# Design review: a minibinder for 2-iminobutanoate/2-iminopropanoate deaminase

Target, a eukaryotic 2-iminobutanoate/2-iminopropanoate deaminase: MSSLIRKVISTTKAPAAIGPYSQAVLVDRTLYISGQLGLDPSSGQLVPGGVKEEAKQALTNIGEILKAAGCDFSNVVKTTVLLADINDFSTVNDIYKQYFKSHFPARAAYQVAALPRGGRVEIEAVAVQGPLTSA

Starting binder: SREERRRILIEEAENLLESMEEGRKNFAKYARKMKKKGLSPKTEKKLAEAAEYNLAQIEHAAEELREVLEQLAQ

Computed backbone of the complex, before any changes:
């Protein structure tokens, strides 16, 4: 039984990991992406505009991390959407649909007590490097 | 293999150096903006926080680079 290689995946086009975590970790073909807030990669600050603009930025950050691993949104198989307020789900879902267009990932979505930085939404994803063939 | 492991580690080191350079570039940008006159206390605080974020990025990347160098020495 051979060991699997753990590879850190990162890009300067997404918020830097400045704590005890990686932007993403690749093992075999599976990419585990850290939860993304709507942070501007250069300032580390929440983008203005509330949950709608934060969702766009969080998904943009995920997209850059995906690209760094040779992936795009069609490689995402699982997402978790964390909300500061469950009443924002429909707004977030409208943004989410612009990135996930077919072969939708498995998804959990729920309200949490608080998000870091006072964020309104955080999205984490799991992707599998392609190509992926539909059964 | 030992060669594949080394290639991955070298690539990681190069990515960490790129992260440090990006952090340097953005820190310089926010430091330059802080020299402007007439800034509100709120704006000064946001610029200082953006600069601190980029300094933390440089420091974290340097720590990770040390870990990579230790692994390359093995």
């Amino acid at each position: 039984m051979s060991s699997l290689i753990r590879k850190v995946i990162s890009t300067t086009k997404a918020p830097a990991a400045i704590g005890p975590y990686s932007q993403a970790v690749l093992v075999d073909r599976t990419l585990y992406i850290s939860g993304q807030l709507g942070l501007d990669p250069s300032s580390g600050q929440l983008v203005p505009g509330g949950v709608k603009e934060e969702a766009k930025q969080a998904l943009t950050n995920i997209g850059e991390i995906l690209k760094a691993a040779g992936c795009d949104f069609s490689n995402v198989v699982k997402t978790t959407v964390l909300l500061a307020d469950i009443n924002d789900f429909s707004t977030v879902n409208d943004i989410y649909k612009q990135y996930f267009k077919s072969h939708f990932p498995a998804r959990a979505a729920y309200q949490v007590a608080a998000l870091p930085r006072g964020g309104r939404v955080e999205i984490e994803a799991v992707a599998v490097q392609g190509p992926l063939t539909s059964a | 293999s030992r060669e594949e492991r080394r290639r991955i580690l070298i690539e990681e080191a190069e990515n960490l150096l790129e992260s440090m350079e990006e952090g340097r570039k953005n820190f310089a940008k926010y430091a330059r903006k802080m020299k402007k006159k007439g800034l509100s206390p709120k704006t000064e605080k946001k610029l200082a926080e953006a600069a601190e974020y980029n300094l933390a990025q440089i420091e974290h990347a340097a720590e990770e680079l040390r870990e990579v160098l230790e692994q390359l020495a093995q």

All structures and binding outcomes here are computed predictions, and none has been tested by experiment.

## Contacts along both helices

The first variant, built on the starting design as baseline, is I8D/Y53V/Q57M. In helix 1, binder I8 rests on target I5. In helix 2, Q57 lies against target A16, while Y53 hydrogen-bonds to that residue's backbone and contacts target I18, S42, S43 and G44. With these mutations, predicted binding weakens sharply. The binder has no reliable placement on the target. Valine probably cannot span the surface that tyrosine covers, but the other changes may contribute.

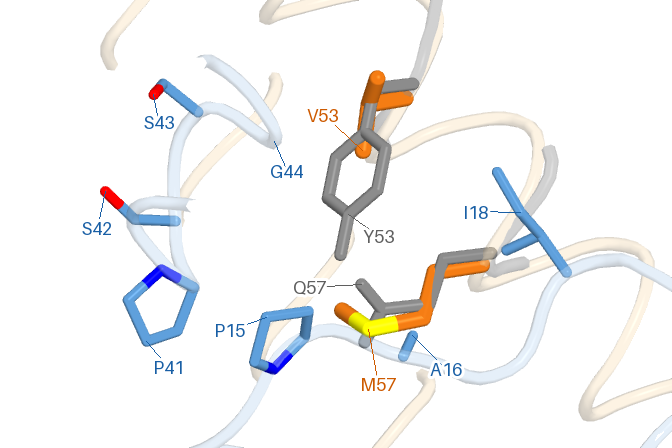
Y53V and Q57M near target A16, I18 and P41 to G44, with old side chains in gray, new ones in orange and target residues in blue. Throughout, dashed lines are the polar contacts of just the one model drawn; only those that persist from model to model count as bonds in the text.

L16Y changes a helix 1 residue that has no consistent contact with the target. For L16Y, predicted binding is much lower, and the docking becomes uncertain. No lost contact of the leucine explains this, though a bulky ring might disturb how the binder's helices fit together.

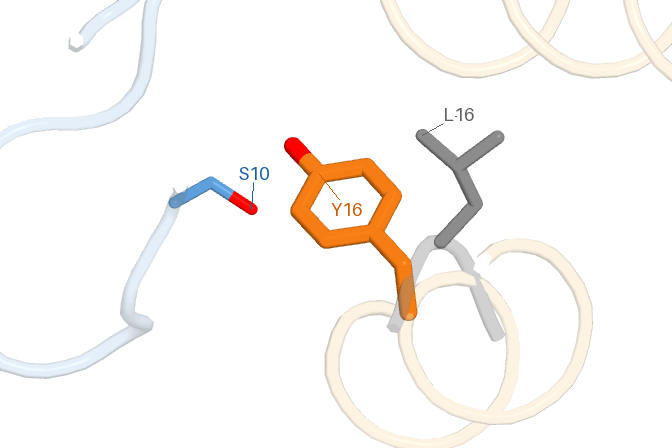
L16Y near target S10, with the variant overlaid on the baseline pose.

In E4F/E11M/Q57F, binder E4 starts against target I5, E11 forms a salt bridge with target K7, and Q57 touches target A16. Following these mutations, predicted binding is greatly reduced. Both phenylalanines keep their predecessors' partners, but M11 only grazes K7. Binder I8 also loses target I5, and binder H60 stops resting on target I18. Removing the charge pair is a plausible cause, though it is not tested alone.

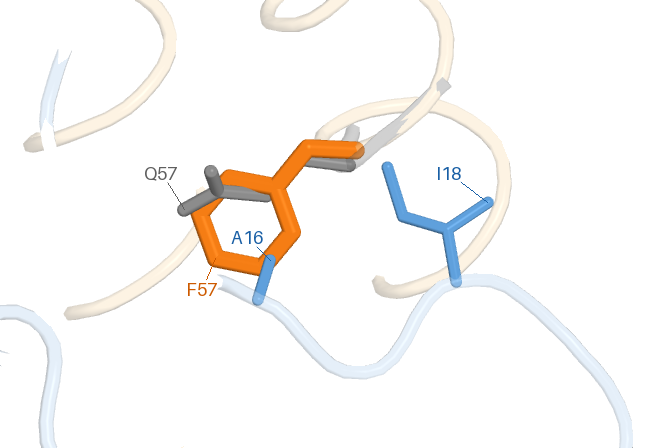
Q57F beside target A16 and I18.

S19D/K35A/H60G alters two helix 1 residues: S19, which skims target T12, and K35, which has no regular partner. In helix 2, H60 hydrogen-bonds to the backbone of target A17 and lies against I18 and G19. With this set, modelled binding weakens greatly. D19 brushes target S10 and T12, A35 stays clear, and G60 holds no lasting contact, although binder Y53 gains a hydrogen bond to the backbone of target P41. Glycine removes an interacting side chain and can loosen a helix, making it the likeliest culprit.

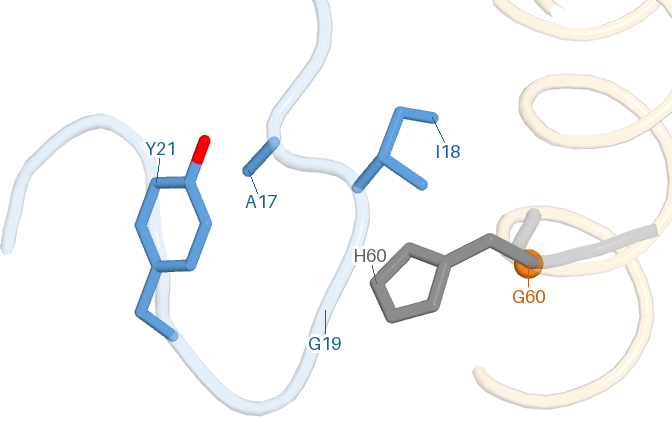
H60G beside target A17, I18, G19 and Y21.

In E12N/E49K/N54S, binder E12 initially sits against target V8, E49 grazes target Q45, and N54 hydrogen-bonds to the backbone of target S42. For this variant, predicted binding is far lower. All three new residues make only marginal contact with those partners, and the shorter side chains at 12 and 54 probably lack the reach. The bond from binder Y53 to target P41 appears again, so it alone does not signal a better design.

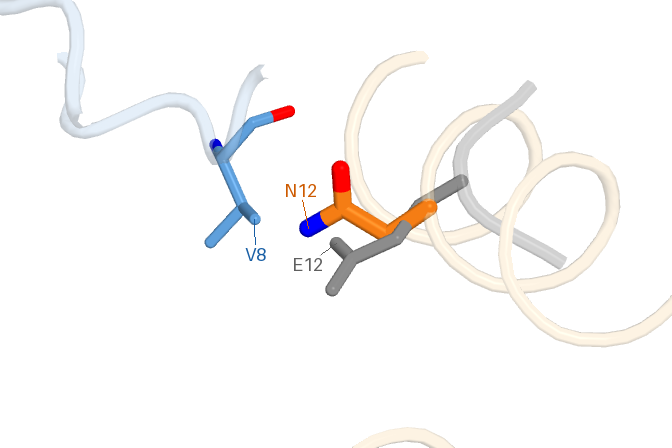
E12N next to target V8.

## The surface between target A16 and G44

S19K/E22D/Y53E changes binder S19, at the fringe of target T12, and E22, which rests on it, along with Y53 and its contacts to target A16, I18 and S42 to G44. Following these mutations, computed binding is greatly reduced. No dependable pose emerges. Glutamate likely suits the largely uncharged surface under the ring poorly, though its effect cannot be separated from the others.

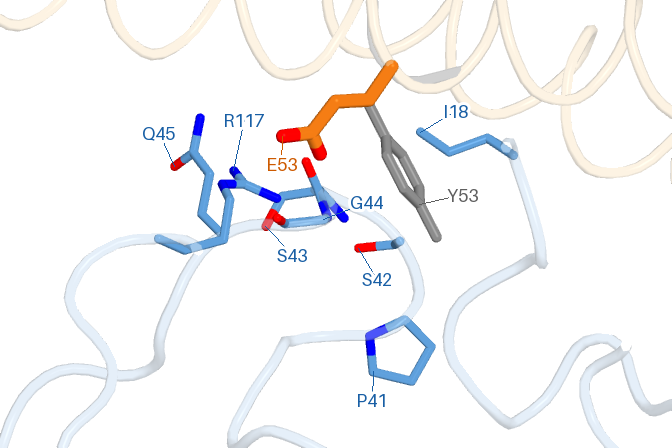
Y53E overlaid on the baseline pose, near target I18, P41 to Q45 and R117.

Y53L alone replaces the ring that links target A16 and I18 with S42 to G44. With Y53L, predicted binding weakens sharply. Leucine retains only target G44, and a new hydrogen bond from binder Y30 to the backbone of target S43 does not compensate. A hydrophobic side chain is apparently not enough: the site seems to need the length and flat face of a ring.

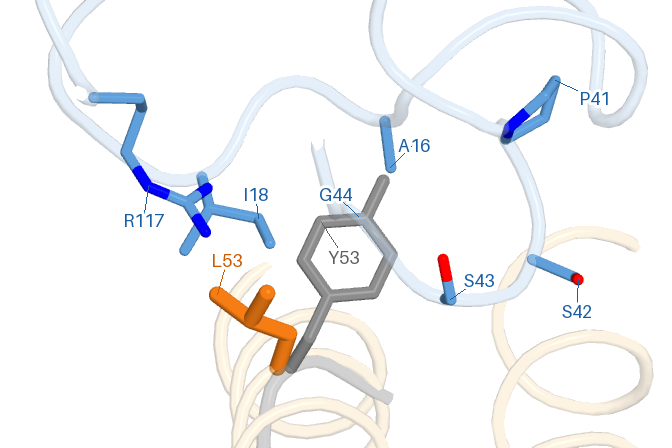
Y53L among target A16, I18, P41 to G44 and R117.

S19V/K29R/Y53F removes the hydroxyl with which binder Y53 can bond to the backbone of target A16. It also changes S19 and K29, which lightly touch target T12 and S42 respectively. For this variant, predicted binding is about steady, and the baseline stays. F53 covers target P15, I18 and S42 to G44, V19 and R29 remain peripheral, and binder N15 gains a hydrogen bond to target S10. The ring probably matters more than its hydroxyl, although the added bond could mask a cost.

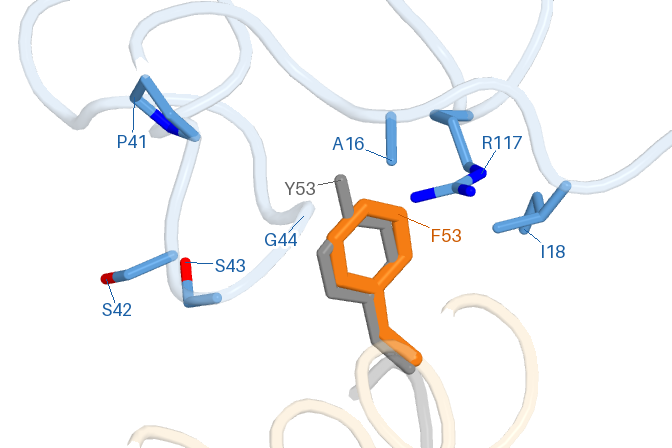
Y53F among target A16, I18, P41 to G44 and R117.

## Contacts with target T12, G19 and Q45

E22V replaces the helix 1 glutamate that leans on target T12. Following E22V, predicted binding is enhanced, and this variant becomes the baseline. Valine keeps the same partner, so the gain reflects no new contact at this position. A compact nonpolar group may fit threonine's methyl better, while avoiding a partly buried charge.

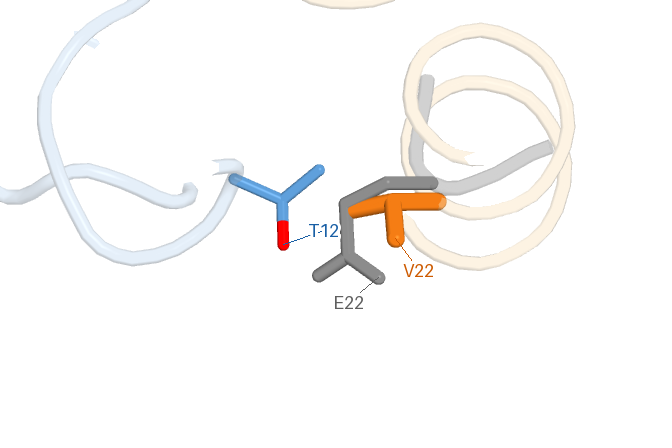
E22V against target T12.

I8V/K46R/H60Q is built on that baseline, where binder I8 contacts target I5 and K7, and the backbone of K46 hydrogen-bonds to target Q45. Binder H60 bonds to the backbone of target A17 and touches I18. With these mutations, predicted binding improves, and all three are carried forward alongside E22V. V8 and R46 preserve the earlier contacts, Q60 bonds to the backbone of target G19 instead, and binder Y53 adds the bond to target P41. Glutamine's flexible amide may suit this loop, but no single mutation can take the credit.

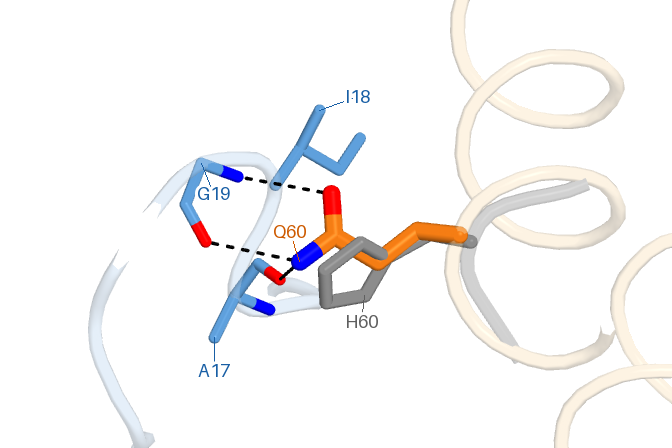
H60Q beside target A17, I18 and G19.

## Helix 2 against target S43 and I18

A50H enlarges a small binder residue that sits against target S43. For A50H, predicted binding is lower. Histidine reaches both S43 and Q45 on the target, but the hydrogen bonds from binder R46 to Q45 and from binder Y53 to P41 disappear. The extra bulk probably nudges the helix away from this loop.

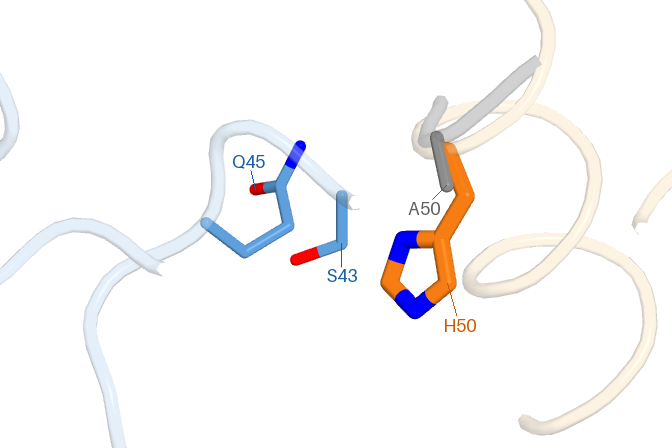
A50H next to target S43 and Q45.

A56G removes the binder methyl group that rests on target I18. Following A56G, predicted binding is essentially unaltered, and the baseline keeps its alanine. G56 scarcely reaches I18, while binder Y53 now also lies against target A16. The methyl seems to contribute little, or the ring's added contact offsets its loss.

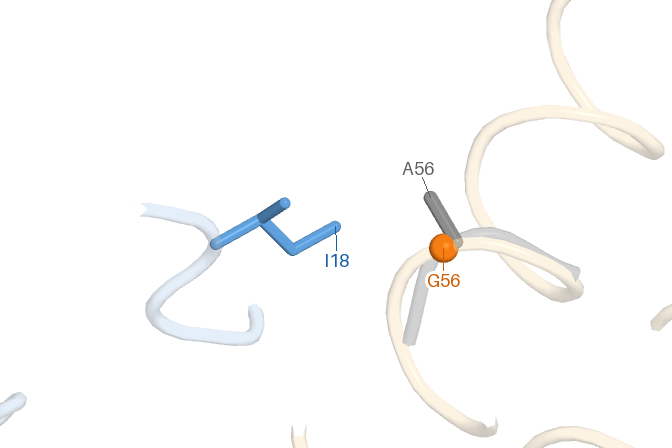
A56G next to target I18.

## The target's P41 to Q45 loop and the helix 1 contacts

V8S/Y30H/Y53M changes binder V8, which touches target I5 and K7, and Y30, which hydrogen-bonds to target S42 and covers S42 and S43. Binder Y53 now bonds to the backbones of target A16 and P41, besides contacting I18 and S42 to G44. With these mutations, predicted binding weakens severely, and the binder's position becomes uncertain. Altering both tyrosines probably undermines the hold on this loop, while serine offers less nonpolar surface to target I5.

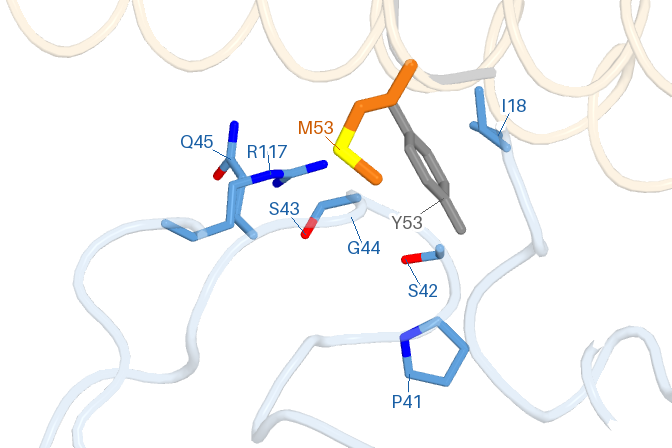
Y53M overlaid on the baseline pose, near target I18, P41 to Q45 and R117.

E4W/E11Q/Y53N involves binder E4 on target I5, the salt bridge from E11 to target K7, and the ring of Y53 between target I18 and S42 to G44. For this variant, predicted binding is much lower. The model finds no convincing arrangement. Glutamine cannot form a charge pair and asparagine cannot cover the ring's footprint, so either could be responsible, and tryptophan's role is unknown.

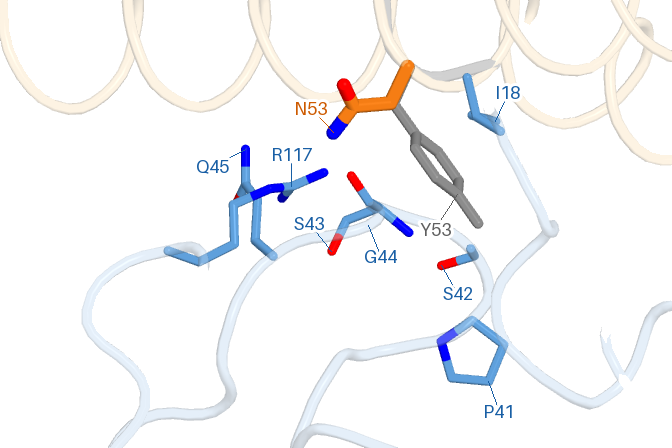
Y53N overlaid on the baseline pose, near target I18, P41 to Q45 and R117.

Y53P alone replaces the tyrosine that bonds to target A16 and P41 and lies on I18 and S42 to G44. Following Y53P, predicted binding is greatly reduced. No trustworthy pose remains. Proline removes the ring's broad surface and lacks the backbone NH a helix needs, so it probably also distorts helix 2.

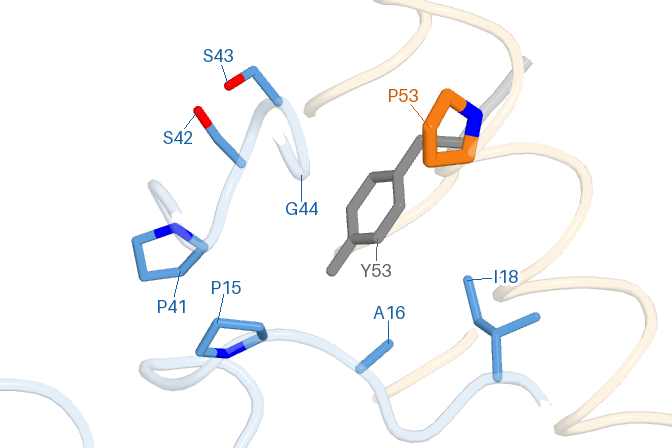
Y53P overlaid on the baseline pose, near target P15, A16, I18 and P41 to G44.

V22N/E49Q/Y53L changes binder V22 on target T12, E49 at the edge of target Q45, and Y53 across target I18 and S42 to G44. With this combination, modelled binding weakens sharply. The docking is unresolved. Y53L was already costly alone in the starting design and may account for this, so little can be inferred about the other two mutations.

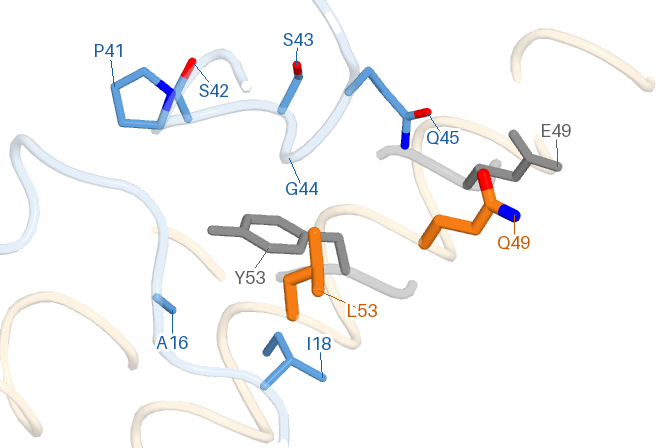
Y53L and E49Q near target A16, I18 and P41 to Q45.

## Contacts with target I5, T12 and G19

In E4H/V22I/Q60Y, binder E4 begins on target I5, V22 rests on target T12, and Q60 hydrogen-bonds to the backbone of target G19. For this variant, predicted binding is lower. H4 and I22 keep the same partners, while Y60 lies against target I18 and G19 without the hydrogen bond. Binder Y53 also loses its bond to target P41. Trading backbone bonds for bulk may explain the decline, though no mutation is isolated.

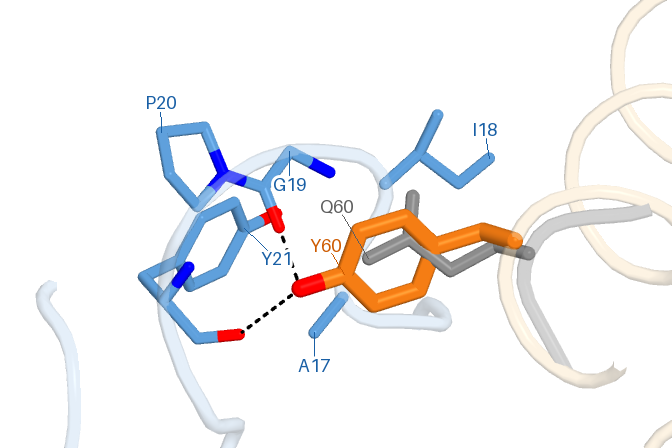
Q60Y beside target A17, I18, G19, P20 and Y21.

## What this target wants from a binder

The best design carries I8V/E22V/K46R/H60Q. Its modelled interface is confident, and it is predicted to bind far better than the starting design.

Its sequence: SREERRRVLIEEAENLLESMEVGRKNFAKYARKMKKKGLSPKTEKRLAEAAEYNLAQIEQAAEELREVLEQLAQ

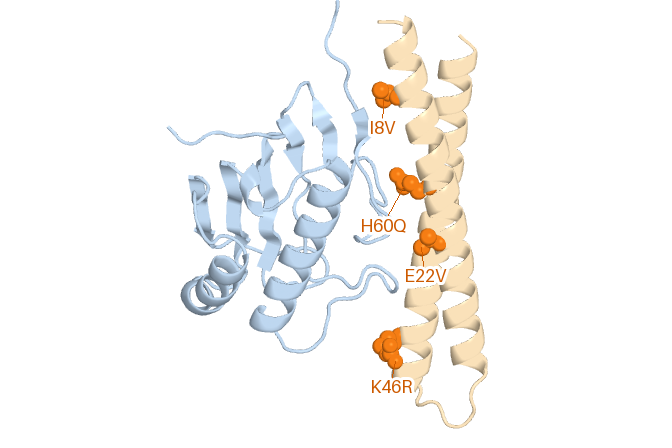
The whole final complex, with the target in pale blue, the binder in pale orange and side chains that differ from the start as orange spheres.

The predictions most clearly favor an aromatic ring at binder position 53, spanning target I18 and S42 to G44. Tyrosine adds backbone hydrogen bonds, and phenylalanine is tolerated in the one combination tried. Every variant lacking a ring there fares far worse, including the single mutations to leucine and proline.

Around that ring, the predictions favor a small residue at binder 50, against target S43, and a polar side chain at 60 that bonds to the target backbone, with glutamine in the best design. Binder Y30 and N54 both bond to target S42 and look worth keeping, although each is changed only in combination. Binder 56 accepts alanine or glycine.

On helix 1, the predictions favor valine over glutamate at 22, facing target T12, the only gain traced to a single mutation. With less certainty, they support a nonpolar residue at binder 8 against target I5, glutamate at 11 to pair with target K7, and enough reach at 12 to meet target V8.

The changes to avoid are loss of the ring at 53, histidine's bulk at 50, tyrosine at 16 despite leucine's lack of steady target contact, and probably glycine or tyrosine at 60.